Researcher: The target is a DUF1822 domain-containing protein from Cyanobacteriota: MNNEIDKNQQQEEMSSSTLFVFKGSQKDFYRMMSLFEAGELSDLLGIEVLDVGAIVESQLVAQPKVINLSQWFQNNFVEAIQEAWLTLEEVFGKSIRNPAFRSQAVKRAKSIQLGDRTVALILDIAPAENPEISTILGVYPIGSQTYLPENLKLNVYESEETLVELQAPLQSEGMIQELFFLPGEAFRIEVSLGDFKQIENFLLFPTR

The starting binder is a nanobody: EVQLVESGGGLVQAGGSLRLSCVASGIPIRVLTLAWYRQPPGNERDWVATIGVAETAYADSVKGRFTVSRDNAKNTLYLQMNSLEPEDTATYYCWDRQNKIWGQGTLVTVSS

Backbone model:
């Protein structure tokens, strides 16, 4: 398990080990390793430190992940869960019932951290009229928050074309948009707030 | 406001060709998933073809004879219809499911 600070240090998991990534010098790494080997690092940080390791910056450049939505229609969520696309209950603590979300669609949600704010991105997919696939995208506040951050943006792209540009006004309780795709199309969702952004990539059934 | 206006319908002999146009206003066509439907006299609307940003799809009855395309500079969707048969006689509509807008339709009559 590697510890290197890069950005957000506030990500918490209640039932599992947490990976913190810090960006620092080689001297900083040796200092942390020395504290760890002396048994002092846990006391200094106020948490139980299980391991310390180094990651070179080139190893942090992840390949774009593309989630294959055909797996969701097959009730196979292994890839989705690995990318933190969870059930609505897992993200919100109870089911969301929004009239725009369909009871017979496949729905998953992802918690998106943007600076000090966290929002939920919901993806609801279902067959529309043959051959189209209906895709409903929603962004909602999490926890006790009533409103989205002002100026939160939801953008959707396909082949560098901008399909959707939504921006949360003051006191927005959510943003929602329905889109229609053909099998074999891929799209990218971007959720942003100021300089913070999260990108999610999807393939809507392999090309046939 | 978004509008779709079809044109190019008319009378054509069996085996002939015709190109329909659907001019969109109020929204760039390059970002839409658009479809052609047709309604034969006395029947329900049937799906003909769909064009997305990256893909196209056709009903089996028209595959190989009809081609959907678009010209983003003219904001226009096309349906090229070749090897027309009397069964292709219908009012042809373009459809924008995103905005829930139908065009007014253009009549195609194929005579034997």
């Amino acid at each position: 398990m590697n510890n290197e600070i890069d950005k957000n240090q506030q990500q918490e998991e209640m039932s599992s080990s947490t990976l913190f990534v810090f960006k620092g010098s080689q001297k900083d790494f040796y200092r942390m390793m020395s504290l760890f080997e002396a048994g002092e690092l846990s006391d200094l940080l106020g948490i139980e430190v299980l391991d310390v390791g180094a990651i070179v910056e080139s190893q942090l450049v992840a390949q774009p992940k593309v989630i294959n939505l055909s797996q969701w229609f097959q009730n196979n969520f292994v890839e989705a869960i690995q990318e933190a696309w969870l059930t609505l209950e897992e993200v919100f603590g109870k089911s969301i019932r929004n009239p725009a979300f369909r009871s017979q669609a496949v729905k998953r949600a992802k918690s998106i951290q943007l600076g000090d704010r966290t929002v939920a991105l919901i993806l609801d997919i279902a067959p529309a009229e043959n051959p189209e696939i209906s895709t409903i995208l929603g962004v909602y506040p999490i926890g006790s928050q009533t409103y989205l951050p002002e100026n939160l943006k939801l953008n959707v792209y396909e082949s560098e074309e901008t399909l959707v540009e939504l921006q949360a006004p003051l006191q927005s309780e959510g943003m929602i948009q329905e889109l229609f795709f053909l099998p074999g199309e891929a799209f990218r969702i971007e959720v942003s707030l100021g300089d913070f952004k999260q990108i999610e990539n999807f393939l809507l059934f392999p090309t046939r | 406001e978004v509008q779709l206006v079809e044109s190019g319908g008319g009378l054509v002999q069996a085996g002939g060709s015709l190109r329909l146009s659907c001019v969109a206003s109020g929204i760039p066509i390059r970002v839409l998933t658009l479809a052609w439907y047709r309604q034969p006299p006395g029947n329900e609307r049937d799906w003909v073809a769909t064009i997305g940003v990256a893909e196209t799809a056709y009903a089996d009855s028209v595959k190989g004879r009809f081609t959907v395309s678009r010209d983003n500079a003219k904001n226009t969707l096309y349906l090229q219809m070749n090897s027309l048969e009397p069964e292709d006689t219908a009012t042809y509509y373009c459809w924008d499911r995103q905005n829930k807008i139908w065009g007014q339709g253009t009549l195609v009559t194929v005579s034997s």

Where do they meet?

Modeller: Every structure and outcome here reflects how a prediction model sees the interface, not a laboratory measurement. Numbering runs sequentially along each chain, without an antibody scheme.

The target's site mixes glutamates with hydrophobic residues, mostly on strands. The binder's CDR1 meets target E161, L163 and F180, while CDR2 lies against a patch including E158, L182 and E185. CDR3 reaches target E129, E132, E178 and F180. From the binder's framework, Y37 hydrogen-bonds to target E129 and W47 rests on target P131.

Researcher: How does V31→I + E55→A affect the binder's affinity?

Modeller: Predicted affinity increases, making this variant the running best. In CDR1, I31 keeps valine's contact with target L163. In CDR2, A55 still touches target L182 and E185, though its backbone hydrogen bond to E185 goes. Removing a negative charge beside a glutamate plausibly helps, but neither substitution is tested alone.

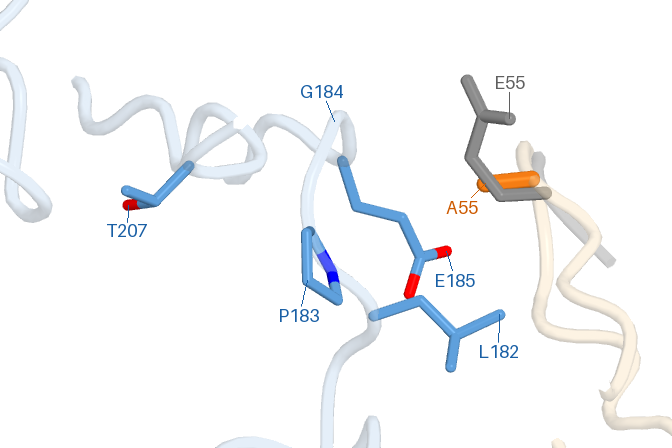
E55→A beside target L182 and E185, with the old side chain gray, the new one orange and target residues blue. The close-ups each come from a single predicted structure, whose polar contacts are dashed; the discussion ignores those that don't recur across predictions.

Researcher: Does R30→N + R97→G weaken binding?

Modeller: Yes, predicted binding is far weaker. R30 in CDR1 has a salt bridge to target E161, and R97 in CDR3 bridges to E129 and E132 while lying against F180. Losing both positive charges probably suits this acidic site poorly, but the variant cannot be placed reliably, so its contacts are unknown.

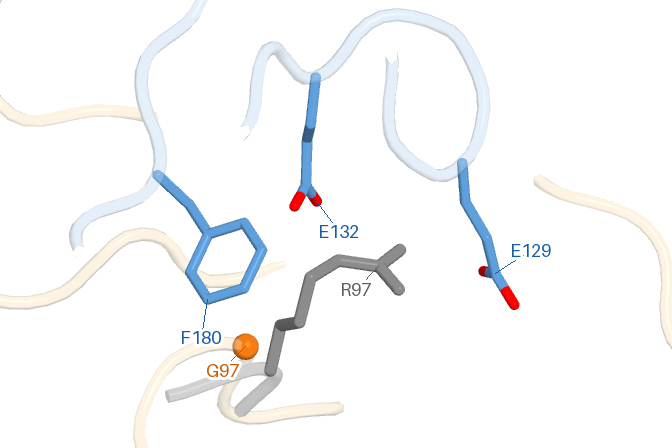
R97→G, laid onto the earlier pose, near target E129, E132 and F180.

Researcher: In what direction, if any, would I31→P + V53→A move binding?

Modeller: Sharply downward, in the prediction. P31 still touches target L163. In CDR2, A53 keeps valine's contact with target E158 and its backbone bond to E185, but no longer reaches E161. The smaller side chain, proline's constraint on the loop, or both could be responsible.

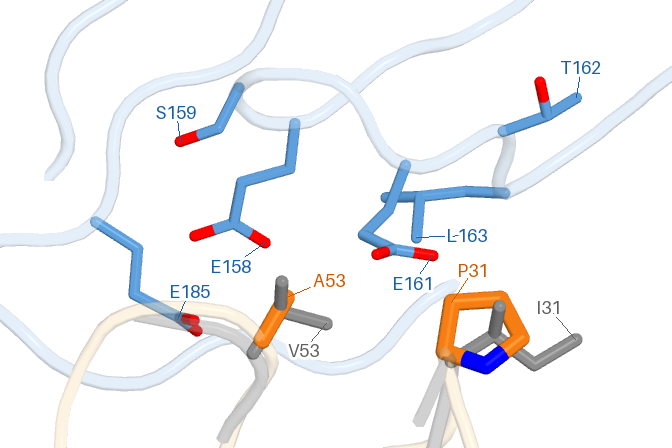
V53→A and I31→P near target E158, E161, L163 and E185.

Researcher: What is the effect of A57→I on affinity?

Modeller: Computed affinity decreases greatly. A57, in CDR2, sits against target P131, and the isoleucine variant has no dependable pose. The likely reading is that a methyl group fits there and a bulky, branched side chain does not.

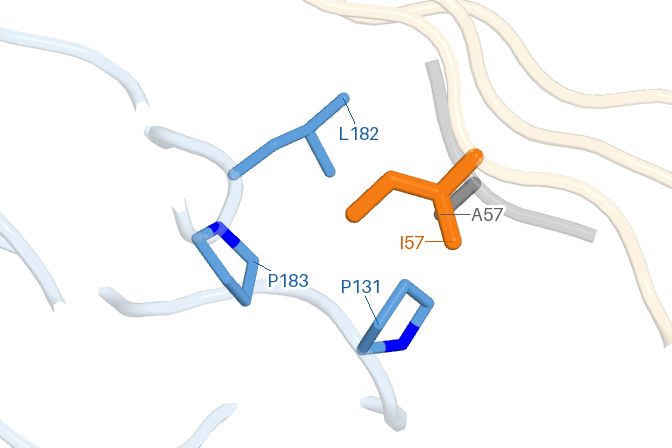
A57→I near target P131, L182 and P183.

Researcher: Does I31→G + V53→T weaken binding?

Modeller: Yes, it is predicted to. G31 only grazes target L163, where isoleucine makes a hydrophobic contact. T53 adds a hydrogen bond to target E158 but loses E161. Binder A55 regains its backbone bond to E185, and Q98 reaches target L179, yet these gains apparently do not offset the losses.

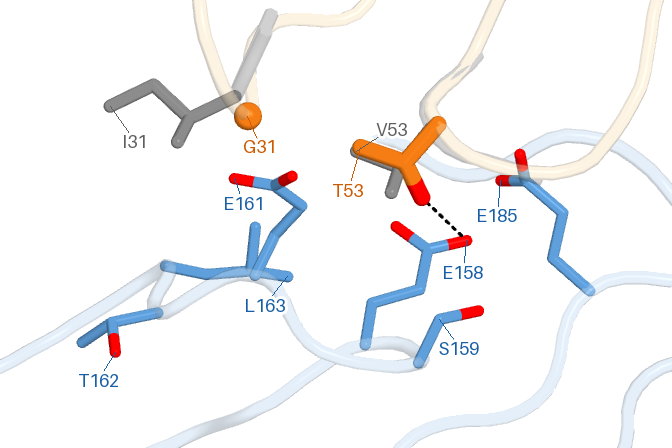
V53→T and I31→G with target E158, E161, L163 and E185.

Researcher: Which way, if any, would I51→F + R97→Q move binding?

Modeller: Far downward, as modelled. I51 in CDR2 hardly meets target L182, whereas R97 holds two salt bridges that neutral glutamine cannot form. No trustworthy pose emerges. Both variants lacking R97 fare badly, which suggests its charge matters, although each carries another substitution.

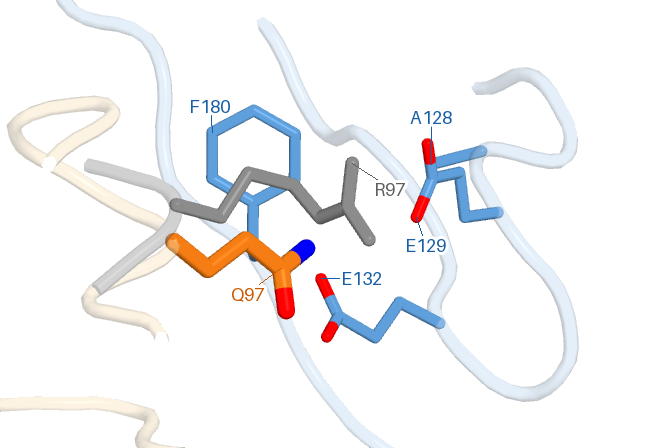
R97→Q, laid onto the earlier pose, near target E129, E132 and F180.

Researcher: Evaluate the effect of I31→V + T33→I on affinity.

Modeller: Expected affinity decreases. V31 keeps the contact with target L163. In CDR1, T33 hydrogen-bonds to the backbone of target F180; I33 instead lies against E132, F180, F181 and L182. That packing may not repay the lost hydroxyl, though the change at 31 could also contribute.

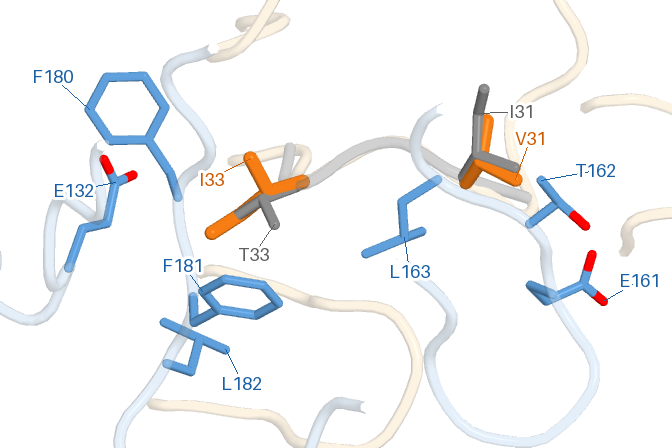
T33→I and I31→V near target E132, L163, F180 and L182.

Researcher: Does I31→L + Q98→M weaken binding?

Modeller: Yes, severely, according to the prediction. I31 contacts target L163, and Q98 in CDR3 hydrogen-bonds to the backbone of target E178. Leucine changes the branching and methionine lacks the amide, but the variant's placement is too uncertain to show which matters.

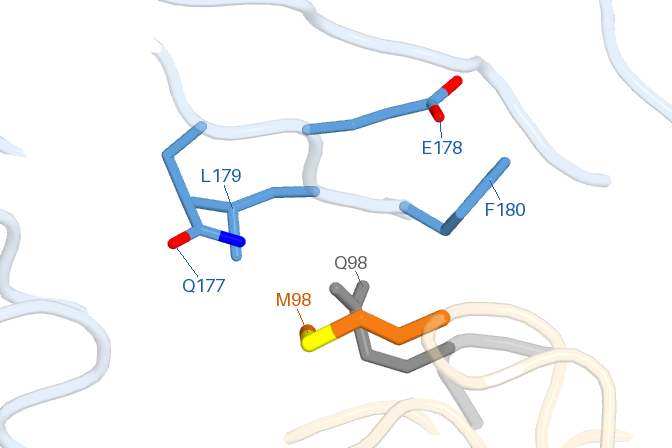
Q98→M beside target Q177, E178, L179 and F180.

Researcher: In what direction, if any, would T50→S move binding?

Modeller: Upward in the prediction, so this becomes the running best. Either side chain at this CDR2 position touches target L182. With serine, binder T33 gains contacts with target E132 and L182, and I31 reaches E161 as V53 loses it. Dropping a methyl group may let neighbouring residues settle closer.

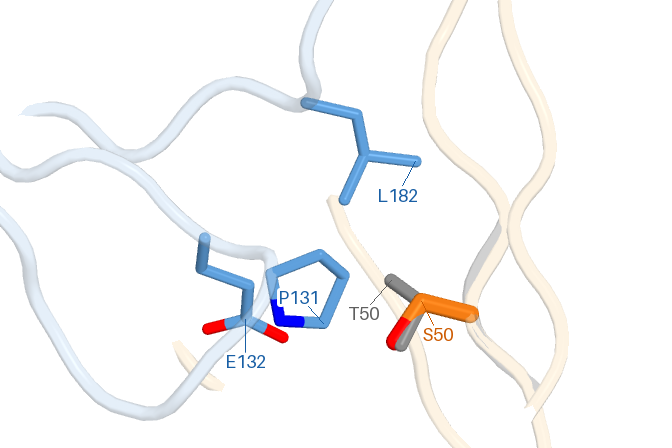
T50→S near target P131, E132 and L182.

Researcher: What does Q98→N do to affinity?

Modeller: It has no discernible predicted effect, and Q98 stays. The shorter asparagine loses the bond to target E178's backbone and only brushes F180, while binder V53 regains E161. That hydrogen bond therefore seems dispensable.

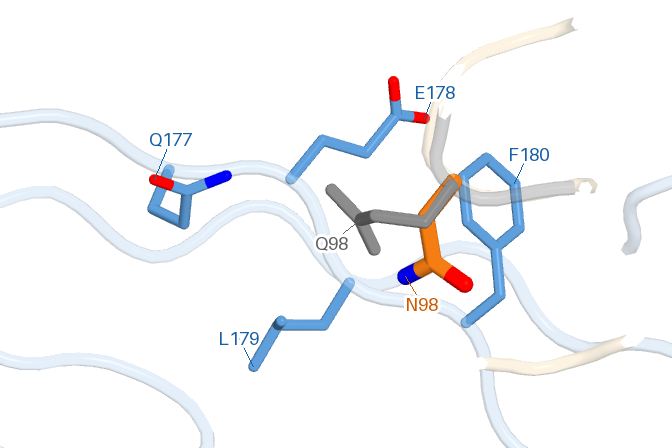
Q98→N beside target E178, L179 and F180.

Researcher: Does I31→P + V53→H weaken binding?

Modeller: No, modelled binding looks unaffected, and the running best stands. P31 keeps target L163 but loses E161. H53 retains valine's contacts and adds packing against target L163, F181 and E185. Binder S50 and A55 gain hydrogen bonds to E132 and E185 respectively. Proline is thus tolerated in this setting, perhaps because the larger histidine compensates.

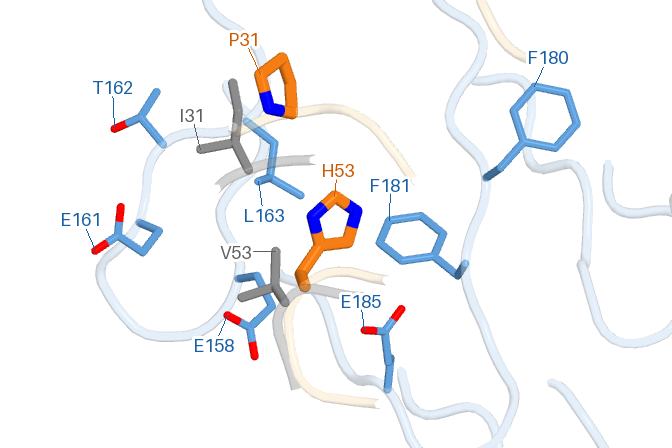
V53→H and I31→P near target E158, L163, F181 and E185.

Researcher: Which way, if any, would R30→H move binding?

Modeller: Predicted binding stays put, and R30 is kept. Histidine still lies against target E161, replacing the salt bridge with a hydrogen bond. A full positive charge appears unnecessary here.

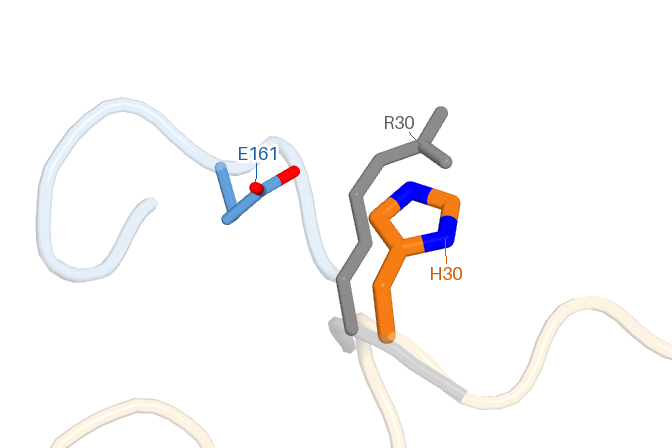
R30→H beside target E161.

Researcher: Evaluate the effect of I31→T + A54→S on affinity.

Modeller: Computed affinity increases, and both substitutions join the running best. T31 keeps target L163 and gives up E161, which binder V53 regains. In CDR2, S54 preserves the backbone bond to target E185 and adds a hydrogen bond to E158. A hydroxyl suits that carboxylate and may explain the gain, but the two substitutions are not separated.

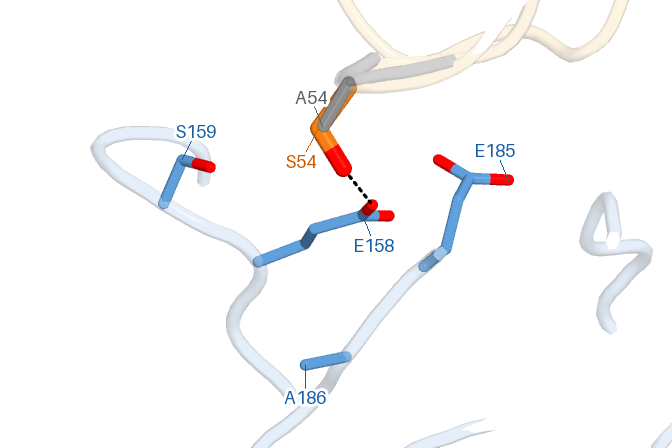
A54→S near target E158 and E185.

Researcher: Does S50→T weaken binding?

Modeller: Yes, predicted binding falls. Threonine keeps target L182 and adds a contact with E132, but binder T33 loses L182. This reversal supports the idea that the extra methyl group hinders its neighbour's packing.

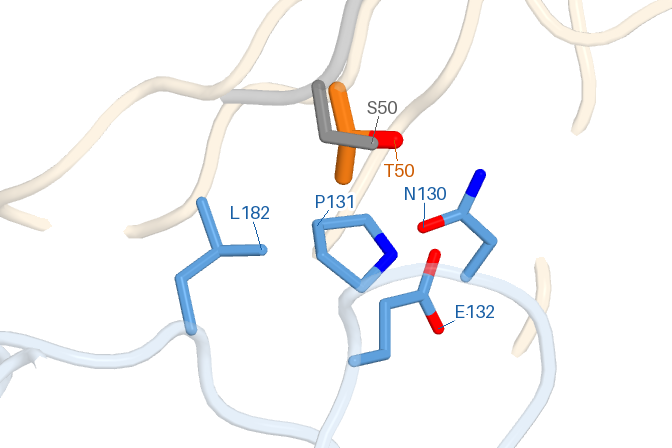
S50→T near target P131, E132 and L182.

Researcher: In what direction, if any, would G52→N move binding?

Modeller: Steeply downward, as computed. G52 in CDR2 scarcely contacts target L182 and E185. Asparagine presses against both and hydrogen-bonds to E185 and the F180 backbone. However, binder V53 and S54 lose their backbone bonds to E185, and T33 loses L182. Glycine probably leaves the room those interactions need.

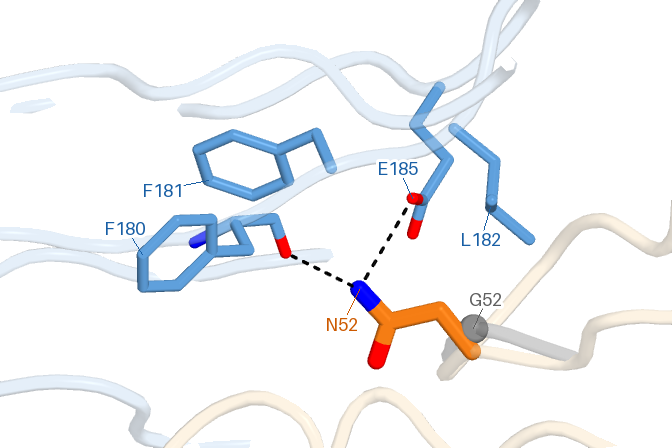
G52→N among target F180, F181, L182 and E185.

Researcher: How does T56→H affect affinity?

Modeller: Modelled affinity decreases. T56 in CDR2 only skims target L182, whereas H56 hydrogen-bonds to E132 and pairs backbone to backbone with F180. These contacts belong to a different binding pose, so they cannot be read as additions to the existing interface.

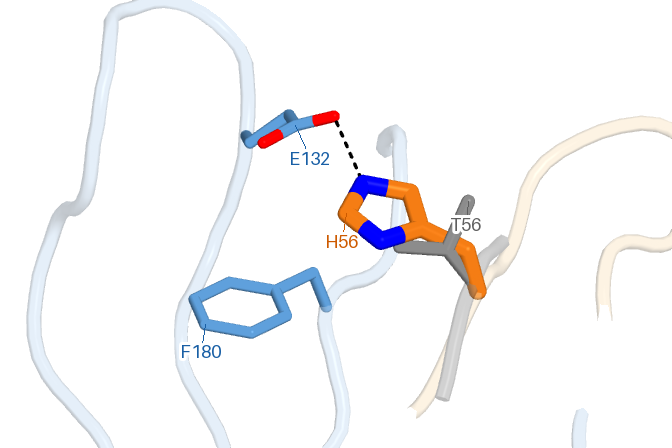
T56→H near target E132 and F180, with the old binder laid onto the new pose.

Researcher: Does R30→G weaken binding?

Modeller: No, predicted binding is about the same, and the running best stands. Glycine gives up the salt bridge and nearly all contact with target E161. This points toward R97 as the costlier loss in R30→N + R97→G, though that remains an inference.

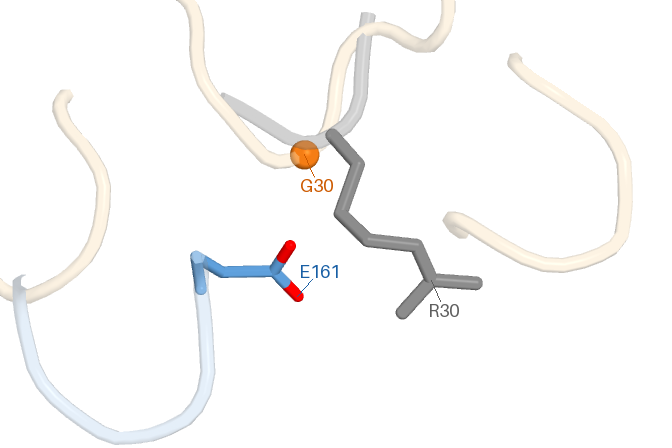
R30→G beside target E161.

Researcher: Which design is best overall?

Modeller: The one carrying V31→T + T50→S + A54→S + E55→A, with a confidently modelled interface and far better predicted binding than the start: EVQLVESGGGLVQAGGSLRLSCVASGIPIRTLTLAWYRQPPGNERDWVASIGVSATAYADSVKGRFTVSRDNAKNTLYLQMNSLEPEDTATYYCWDRQNKIWGQGTLVTVSS

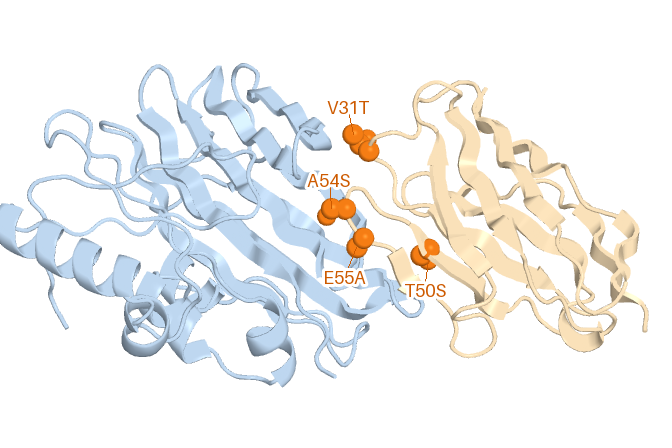
The final complex, with the target pale blue, the binder pale orange and side chains that differ from the start as orange spheres.

Researcher: What does this target want from a binder?

Modeller: The predictions favor a compact CDR2 against target P131, L182 and E185: serine over threonine at 50, glycine at 52 and alanine at 57, with the backbone at 53 and 54 free to bond to E185. They also favor a hydroxyl at 54 facing target E158 and a small, uncharged residue at 55, though both come from paired substitutions.

Elsewhere, the favored binder keeps R97 between target E129 and E132, T33 bonded to the F180 backbone, and enough side chain at 31 and 53 to reach L163 and E161. Framework Y37 and W47 make contacts but are untested, while 30 tolerates histidine or glycine and 98 accepts asparagine. The predictions argue against removing the charge at 97, adding bulk at 50, 52, 56 or 57, and gaining new contacts at the expense of CDR2's backbone bonds at 53 and 54.